# Side-chain edits in a minibinder against a galectin strand edge

An exposed β-strand poses a twofold chemical problem: its backbone needs hydrogen-bond partners in the proper register, while the adjoining surface mixes nonpolar side chains with charged and polar ones. The target here, a galectin from Ostariophysi, presents such a site to an 84-residue minibinder. All structures are computed, and every effect on binding is judged from a prediction model's scoring of the interface rather than measured.

Target sequence: MVDLISNNDESSYLRDEAHLVIILSQELELKNVTLRAGDQLKVQGKINHDANRFQIELGSDVDDLALHFNPRFGDECVLVCNSKHEGCWAEEQRDTNNPLQPGSTVKIVLKHAGNMFEVELPDGQEIQFPNREGLEVITYIRVAGDFKVTSFKIY

Starting binder: MSIKLKVKSIEEKKGGLYVEFALLLPGRGIATITSYSSPEDQEKFLKKALKEADKEEKKEIKKHRKKVKKAAKKLKKKKKKKKK

This is the structural model for those sequences.
């Protein structure tokens, strides 16, 4: 990494590209955000040593989630994705190749790709999940569970 | 345009703090953010935010840090009272 953020040429680069938010949060909820096709959410944080599961959710509100990305570590080590429409969960998509490890610090990138969402994991693995309801703008983001967020960026 | 932070509320729940604040995300509008964490972690966040704040934001953030410190002391008193 070249020190593009640390140098000033005025904060224009920070305003346009690097809206990195440093935080320490066990449960994080963002409302009135804007994530459209082509945009990405980067979440960095630490998975608890005794983690059972955590989730990163994208949608309109708690009852309408276009993507619920839910890594699990208990009896079954699996990546679960689902959507929620008007309070009702739909059909799960499961992937047994879960590269995430309890106790590790990870960066997860979630992309709005229009007709689907793409989740990029630390090992380069990419999970694709359909945008079932055709949601053009994500206005609600939540991160919760056995995961402590240390930073996020929307770009 | 700088990132602007305005604290809306603080609530104590389950041994931690919910802090609600508005944050200007350039090009994306003003987001409402709710963060739950320990008082210690909230203090670390606010210390970092002070480094990036302008004069008006610093005044608001310092006021908020006082509330977080009060909440932290209150939680420590509960811990000492608890036998284990």
């Amino acid at each position: 990494m070249v020190d593009l953020i640390s140098n000033n040429d005025e904060s224009s680069y920070l305003r346009d590209e690097a809206h990195l938010v440093i935080i320490l949060s066990q449960e994080l909820e963002l409302k009135n955000v804007t994530l459209r096709a082509g945009d990405q959410l980067k979440v960095q944080g630490k998975i608890n040593h005794d983690a059972n599961r955590f989730q990163i959710e994208l949608g309109s509100d708690v009852d309408d989630l276009a993507l619920h990305f839910n890594p699990r570590f208990g009896d079954e080590c699996v990546l679960v994705c689902n959507s929620k429409h008007e309070g009702c969960w739909a059909e799960e998509q499961r992937d047994t190749n879960n590269p995430l490890q309890p106790g590790s610090t990870v960066k997860i990138v979630l992309k709005h790709a229009g007709n689907m969402f793409e989740v990029e994991l630390p090992d380069g693995q990419e999970i694709q999940f359909p945008n079932r309801e055709g949601l053009e703008v994500i206005t609600y983001i939540r991160v919760a569970g056995d995961f402590k967020v240390t930073s996020f960026k929307i770009y | 345009m700088s990132i602007k932070l305005k604290v809306k509320s603080i609530e104590e729940k389950k041994g931690g703090l919910y802090v609600e604040f508005a944050l200007l995300l350039p090009g994306r509008g003003i987001a409402t953010i709710t963060s739950y964490s320990s008082p210690e972690d909230q203090e670390k966040f606010l210390k970092k935010a002070l480094k990036e704040a302008d004069k008006e934001e610093k005044k608001e953030i310092k006021k908020h840090r006082k509330k977080v410190k009060k909440a932290a002391k209150k939680l420590k008193k509960k811990k000492k009272k608890k036998k284990k």

In the starting model, binder strand 3 pairs with the target backbone, joining binder T32, T34 and Y36 to target K31, E29 and Q26/E27, respectively. Side chains from binder strands 2 and 3 and helix 1 cover target V21, I22, I23, L24 and L30. Each design is made from the running best, initially this starting binder, and compared with it. All edits refer to binder positions.

## T34Y and F45E

Together, T34Y and F45E are predicted to be deleterious. On strand 3, binder Y34 keeps the backbone bond to target E29 and adds packing against target E29 and K31. On helix 1, binder F45 covers target I22 and I23, whereas E45 only grazes I22. The pose shifts, and binder L23 and K44 lose their packing. Placing a carboxylate beside nonpolar residues is a plausible cost, although the edits are not separated.

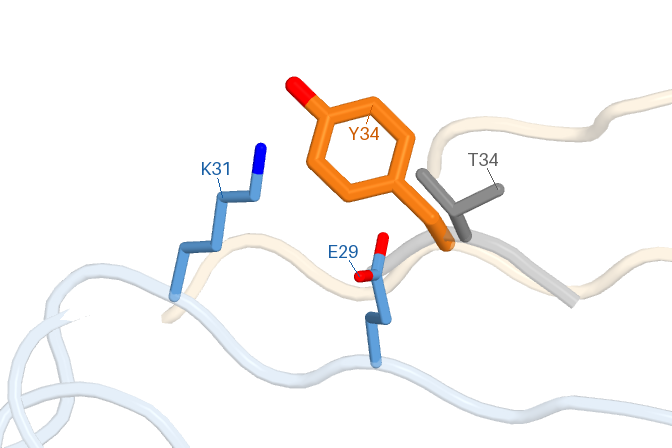
T34Y is shown with target E29 and K31, with the old side chain in gray, the new one in orange and target residues in blue. These views use one predicted model apiece and draw its polar contacts as dashes; a bond that most other predictions lack is treated as absent in the text.

## R28N and T32L

The design carrying R28N and T32L is far inferior by the score. In the running best, binder R28 on strand 3 hydrogen-bonds to the backbone of target T34, forms a salt bridge with target D39 and lies against target I154 and Y155. Binder T32 pairs with target K31. The variant cannot be placed reliably, so its contacts are unknown. Either the shorter reach of asparagine or the loss of a strand-favoring threonine could contribute.

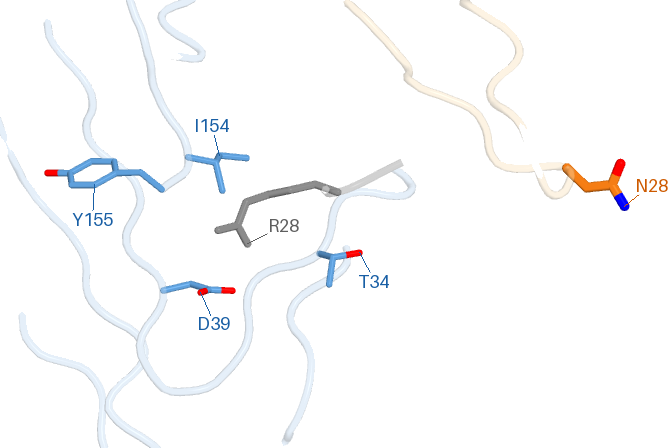
R28N is overlaid on the earlier design's pose, beside target T34, D39, I154 and Y155.

## T34Y and S35L

Combining T34Y with S35L gives a design that is inferior by the score. Binder Y34 again rests on target E29 and K31. Next along strand 3, leucine exchanges the serine's hydrogen bond to target S25 for packing on target I23 and S25. The binder shifts, and its Y18 loses a hydrogen bond to target E27. The added packing apparently fails to offset the disturbed polar contacts.

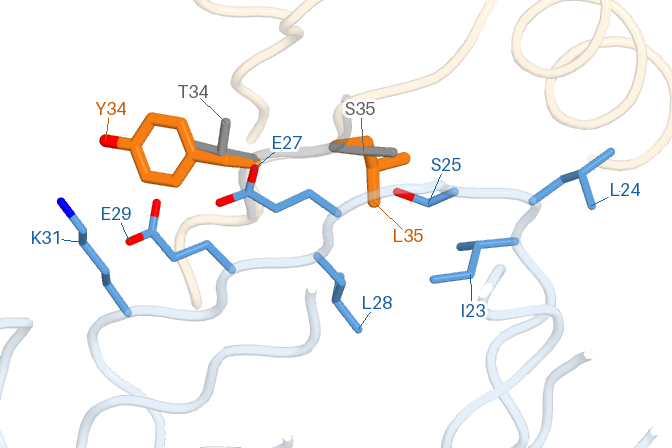
S35L and T34Y are shown with target I23, L24, S25, E27, L28, E29 and K31.

## R28P and I33Q

The pair R28P and I33Q is predicted to be strongly deleterious, and no dependable pose emerges. Proline cannot reproduce the side-chain bonds of binder R28 and lacks the amide hydrogen used in strand pairing. Glutamine puts a polar group where binder I33 meets target L30. Either change could undermine strand 3.

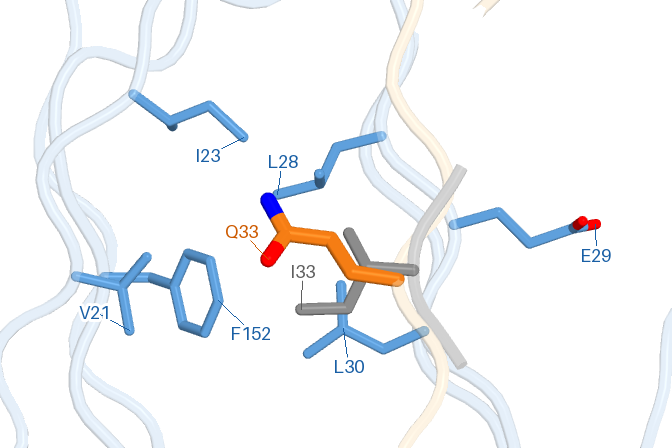
I33Q is overlaid on the earlier design's pose, among target V21, I23, L28, E29, L30 and F152.

## A31S

On its own, A31S is inferior by the score. Binder A31, on strand 3, makes only glancing contact with target K31, N32 and V33. Serine gains a hydrogen bond to the backbone of target N32, but the pose moves. The new bond may not repay the cost of desolvating the hydroxyl and repositioning the binder.

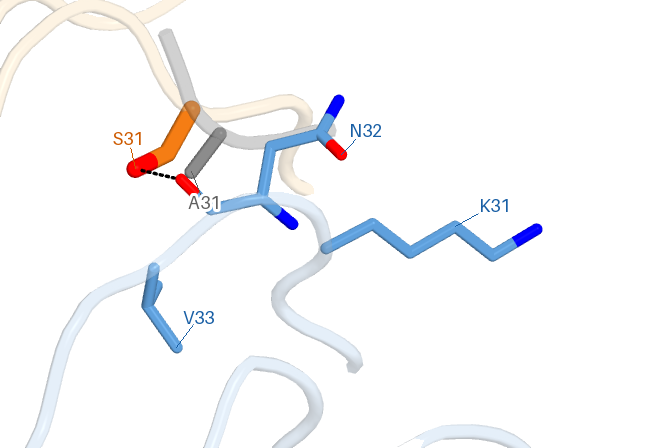
A31S is shown beside target K31, N32 and V33.

## R28Q and K44V

R28Q with K44V is predicted to be beneficial, and this design becomes the running best. Binder Q28 preserves the hydrogen bond to the backbone of target T34 and packs against that residue, while giving up the salt bridge to target D39 and the contact with target Y155. On helix 1, valine meets target L24 as lysine did. A compact nonpolar group may suit that leucine better, and glutamine supplies a donor without a charge, but neither edit can be credited alone.

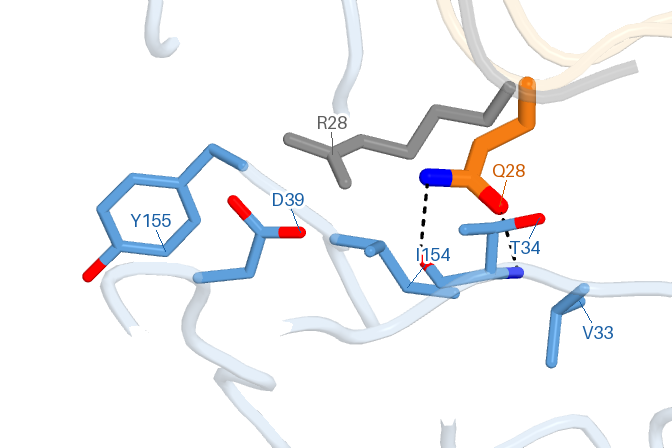
R28Q is shown with target V33, T34, D39, I154 and Y155.

## S38E and Q42T

Adding S38E and Q42T makes the design inferior by the score. Binder S38, in a loop, has no persistent target contact, and glutamate only brushes target Q26. Position 42 on helix 1 has no stable partner before or after. Elsewhere, binder K48 loses its packing on target I22. The effect may be indirect, perhaps through threonine's low helix propensity.

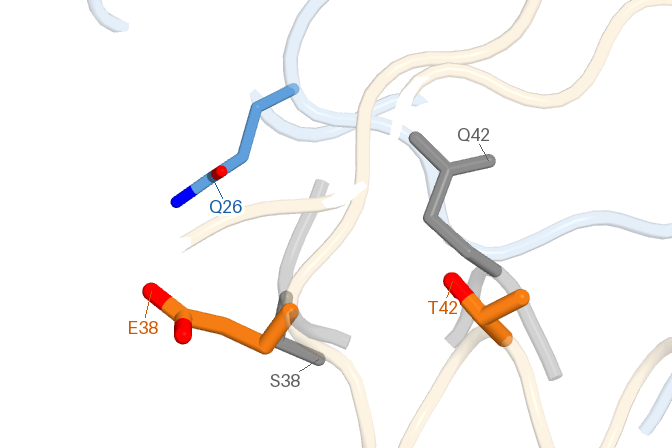
S38E and Q42T are shown with target Q26.

## L23V

L23V is predicted to be strongly deleterious. In the running best, binder L23 on strand 2 just reaches target V21, whereas valine makes no lasting contact. The pose shifts, with binder I33 gaining target F152 and binder K48 losing target I22. So light a contact hardly explains so large an effect, which suggests that leucine may support the binder's own packing.

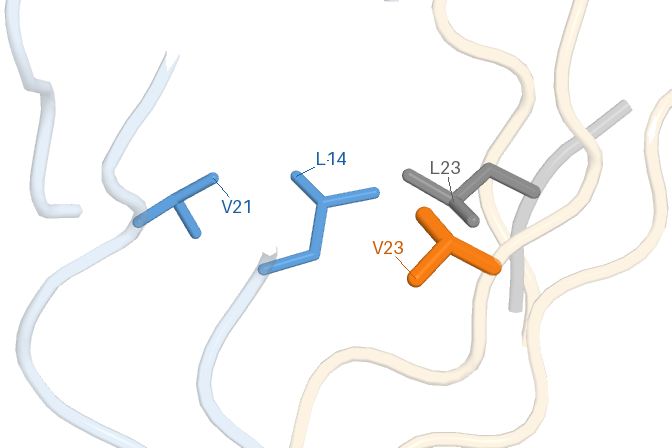
L23V is shown near target L14 and V21.

## Y36Q

The Y36Q design is inferior by the score. Glutamine on strand 3 retains the backbone-mediated bonds to target S25, Q26 and E27 and still lies against E27, although the pose changes. The contacts alone do not explain the result. The aromatic ring may provide a broader, more rigid surface that steadies this end of the strand.

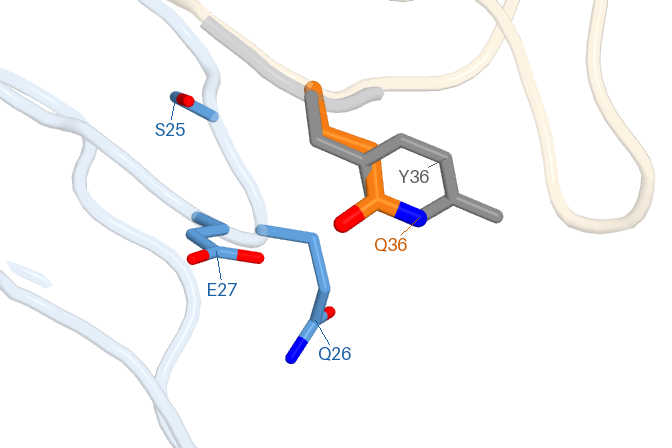
Y36Q is shown with target S25, Q26 and E27.

## S37R

By the score, S37R is far inferior to the running best. Binder S37 ends strand 3 and, in the starting model, hydrogen-bonds to the backbone of target L24. With arginine, the complex has no trustworthy predicted arrangement. A long, charged side chain probably fits poorly so near the target backbone.

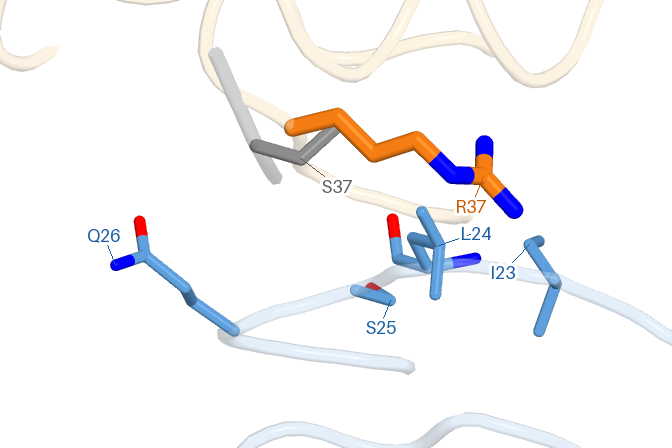
S37R is overlaid on the earlier design's pose, beside target I23, L24, S25 and Q26.

## T34N

T34N is predicted to be neutral and is not carried forward. Both threonine and asparagine at this strand 3 position pair with target E29 through the main chain. That bond does not involve the side chain, which probably explains why another small polar residue is tolerated.

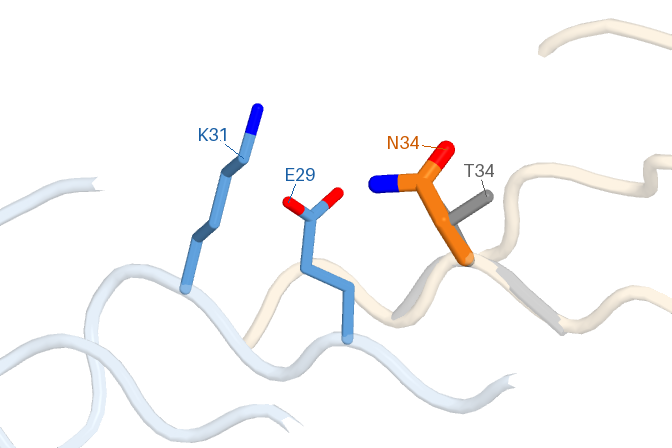
T34N is shown with target E29 and K31.

## T32L and Y36G

Together, T32L and Y36G are far inferior by the score. The original residues pair with target K31 and Q26/E27, at opposite ends of the shared strand segment, and the variant has no reliable pose. Glycine removes the ring that rests on target E27 and makes the backbone more flexible, plausibly loosening the pairing. T32L also occurs in an earlier large setback, but its own share is unresolved.

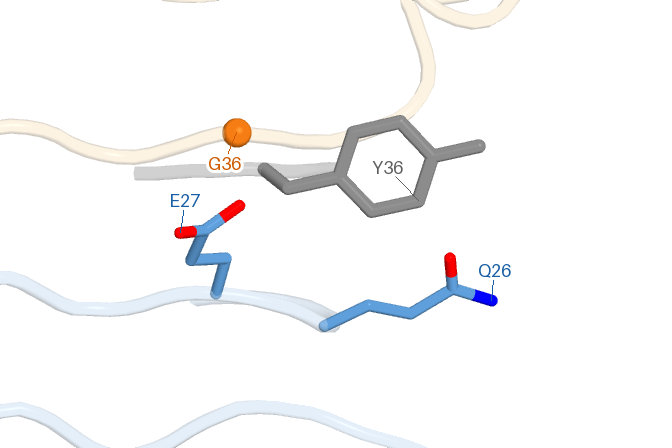
Y36G is shown with target Q26 and E27.

## Q42H

Q42H is superior by the score and joins R28Q and K44V in the running best. Neither glutamine nor histidine at this helix 1 position contacts the target consistently. The new contact lies elsewhere, between binder L25 on strand 2 and target F152. Histidine may adjust how the helix sits against the binder's sheet, although the contacts establish no mechanism.

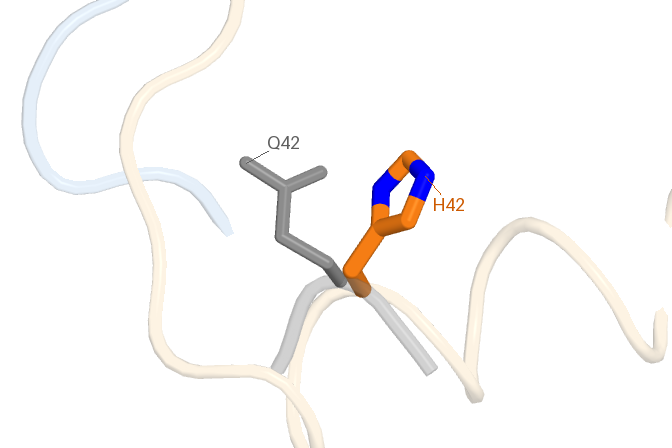
Q42H is shown with no target residue near enough to be drawn.

## A31V and S38E

The combination of A31V and S38E is predicted to be deleterious. Binder V31 packs against target V33, which alanine only skims, and binder E38 again grazes target Q26. However, binder L25 leaves target F152, and binder Y36 loses its backbone bond to target S25. Together with A31S, this suggests little room at position 31, though S38E may contribute.

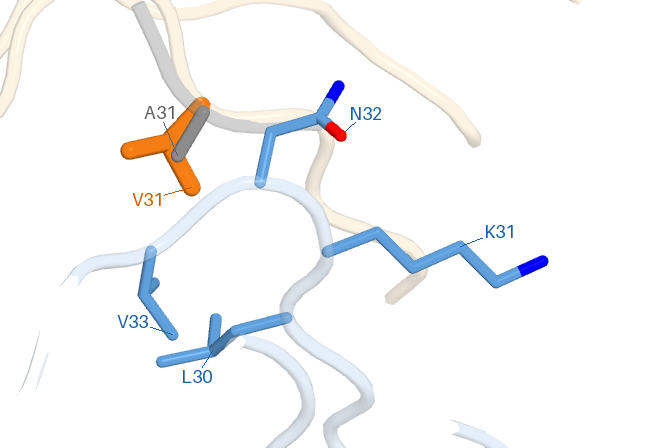
A31V is shown with target L30, K31, N32 and V33.

## K48A

K48A is about equal by the score, so the running best keeps lysine. Binder K48 on helix 1 lies against target I22, which alanine scarcely reaches. This contact appears to contribute little, so its loss is unlikely to explain the earlier results with L23V or with S38E and Q42T.

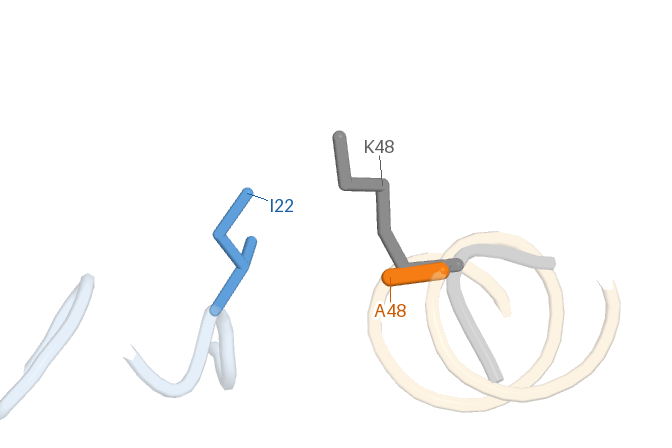
K48A is shown beside target I22.

## F45V

The prediction for F45V is deleterious. Valine on helix 1 keeps contact with target I23 and adds target L24, while binder S37 gains a hydrogen bond to the L24 backbone. Yet binder F21, L25 and Q28 lose their packing on target I23, F152 and I154, respectively. The large ring may seat the wider interface, a reading also consistent with the design containing F45E.

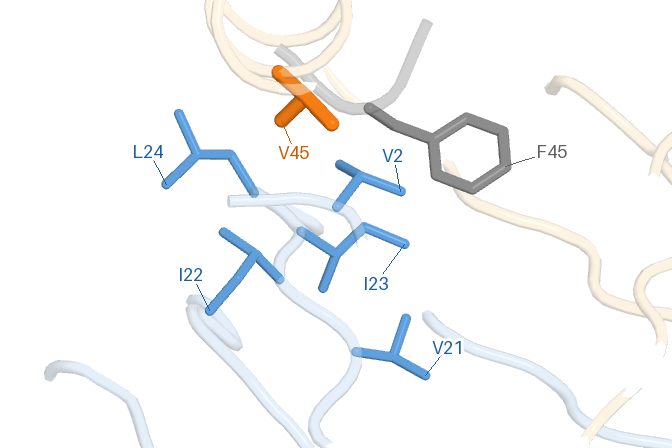
F45V is shown with target V2, V21, I22, I23 and L24.

## L5I and S37G

With L5I and S37G, the design is inferior by the score. Binder position 5, in a loop, has no stable target contact in either form. Binder S37 lightly touches target L24 and S25, whereas G37 brushes target Q26 in a shifted pose. Binder Y18 gains packing on target E27, but binder F21 and L25 lose theirs, and Y36 loses its bond to target S25. Glycine may loosen the strand end, although an effect of L5I cannot be excluded.

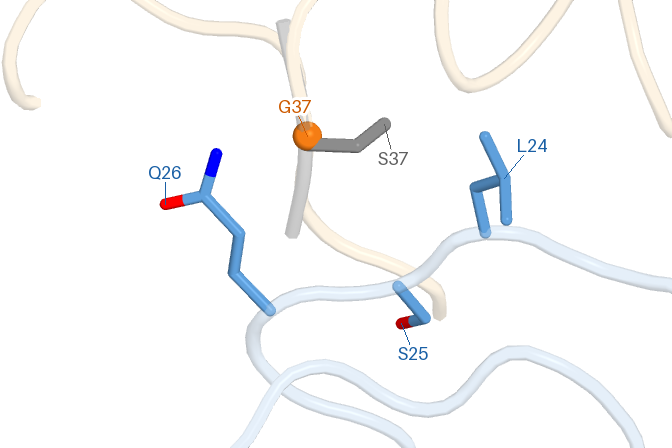
S37G is shown with target L24, S25 and Q26.

## The resulting binder and the preferences of the site

The overall best design carries R28Q, K44V and Q42H. It is far superior to the starting binder by the score, and its interface is predicted with confidence.

Final sequence: MSIKLKVKSIEEKKGGLYVEFALLLPGQGIATITSYSSPEDHEVFLKKALKEADKEEKKEIKKHRKKVKKAAKKLKKKKKKKKK

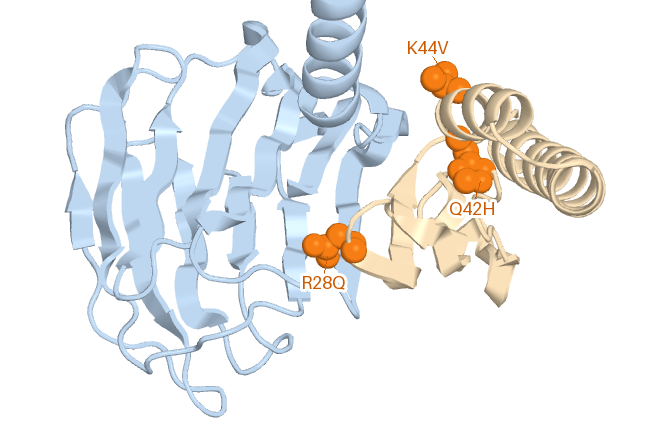
The whole final complex is shown with the target in pale blue, the binder in pale orange and side chains that differ from the start as orange spheres.

The predictions favor a binder whose strand 3 pairs with the target backbone through positions 32, 34 and 36. Tyrosine is preferred to glutamine at 36, and threonine or asparagine serves at 34. Small residues suit the nearby positions, with alanine at 31 and serine at 35 and 37. At binder position 28, glutamine can bond to the backbone of target T34, and the salt bridge to target D39 appears dispensable.

Beside the strand, the favored design offers nonpolar cover: binder F21 and F45 on target I23, binder V44 on target L24, binder I33 on target L30, and binder L25 on target F152. Polar contacts from binder Y18 to target E27 and from binder D41 to target K148 are present but untested by edits. Binder L23 and H42 are favored despite little or no direct contact, whereas K48 can give way to alanine.

The predictions disfavor arginine at binder position 37 and valine at 23 or 45. Less certainly, because the evidence comes from paired edits, they also argue against proline or glycine in strand 3, larger residues at 32, 34 or 35, and polar replacements at 33 or 45.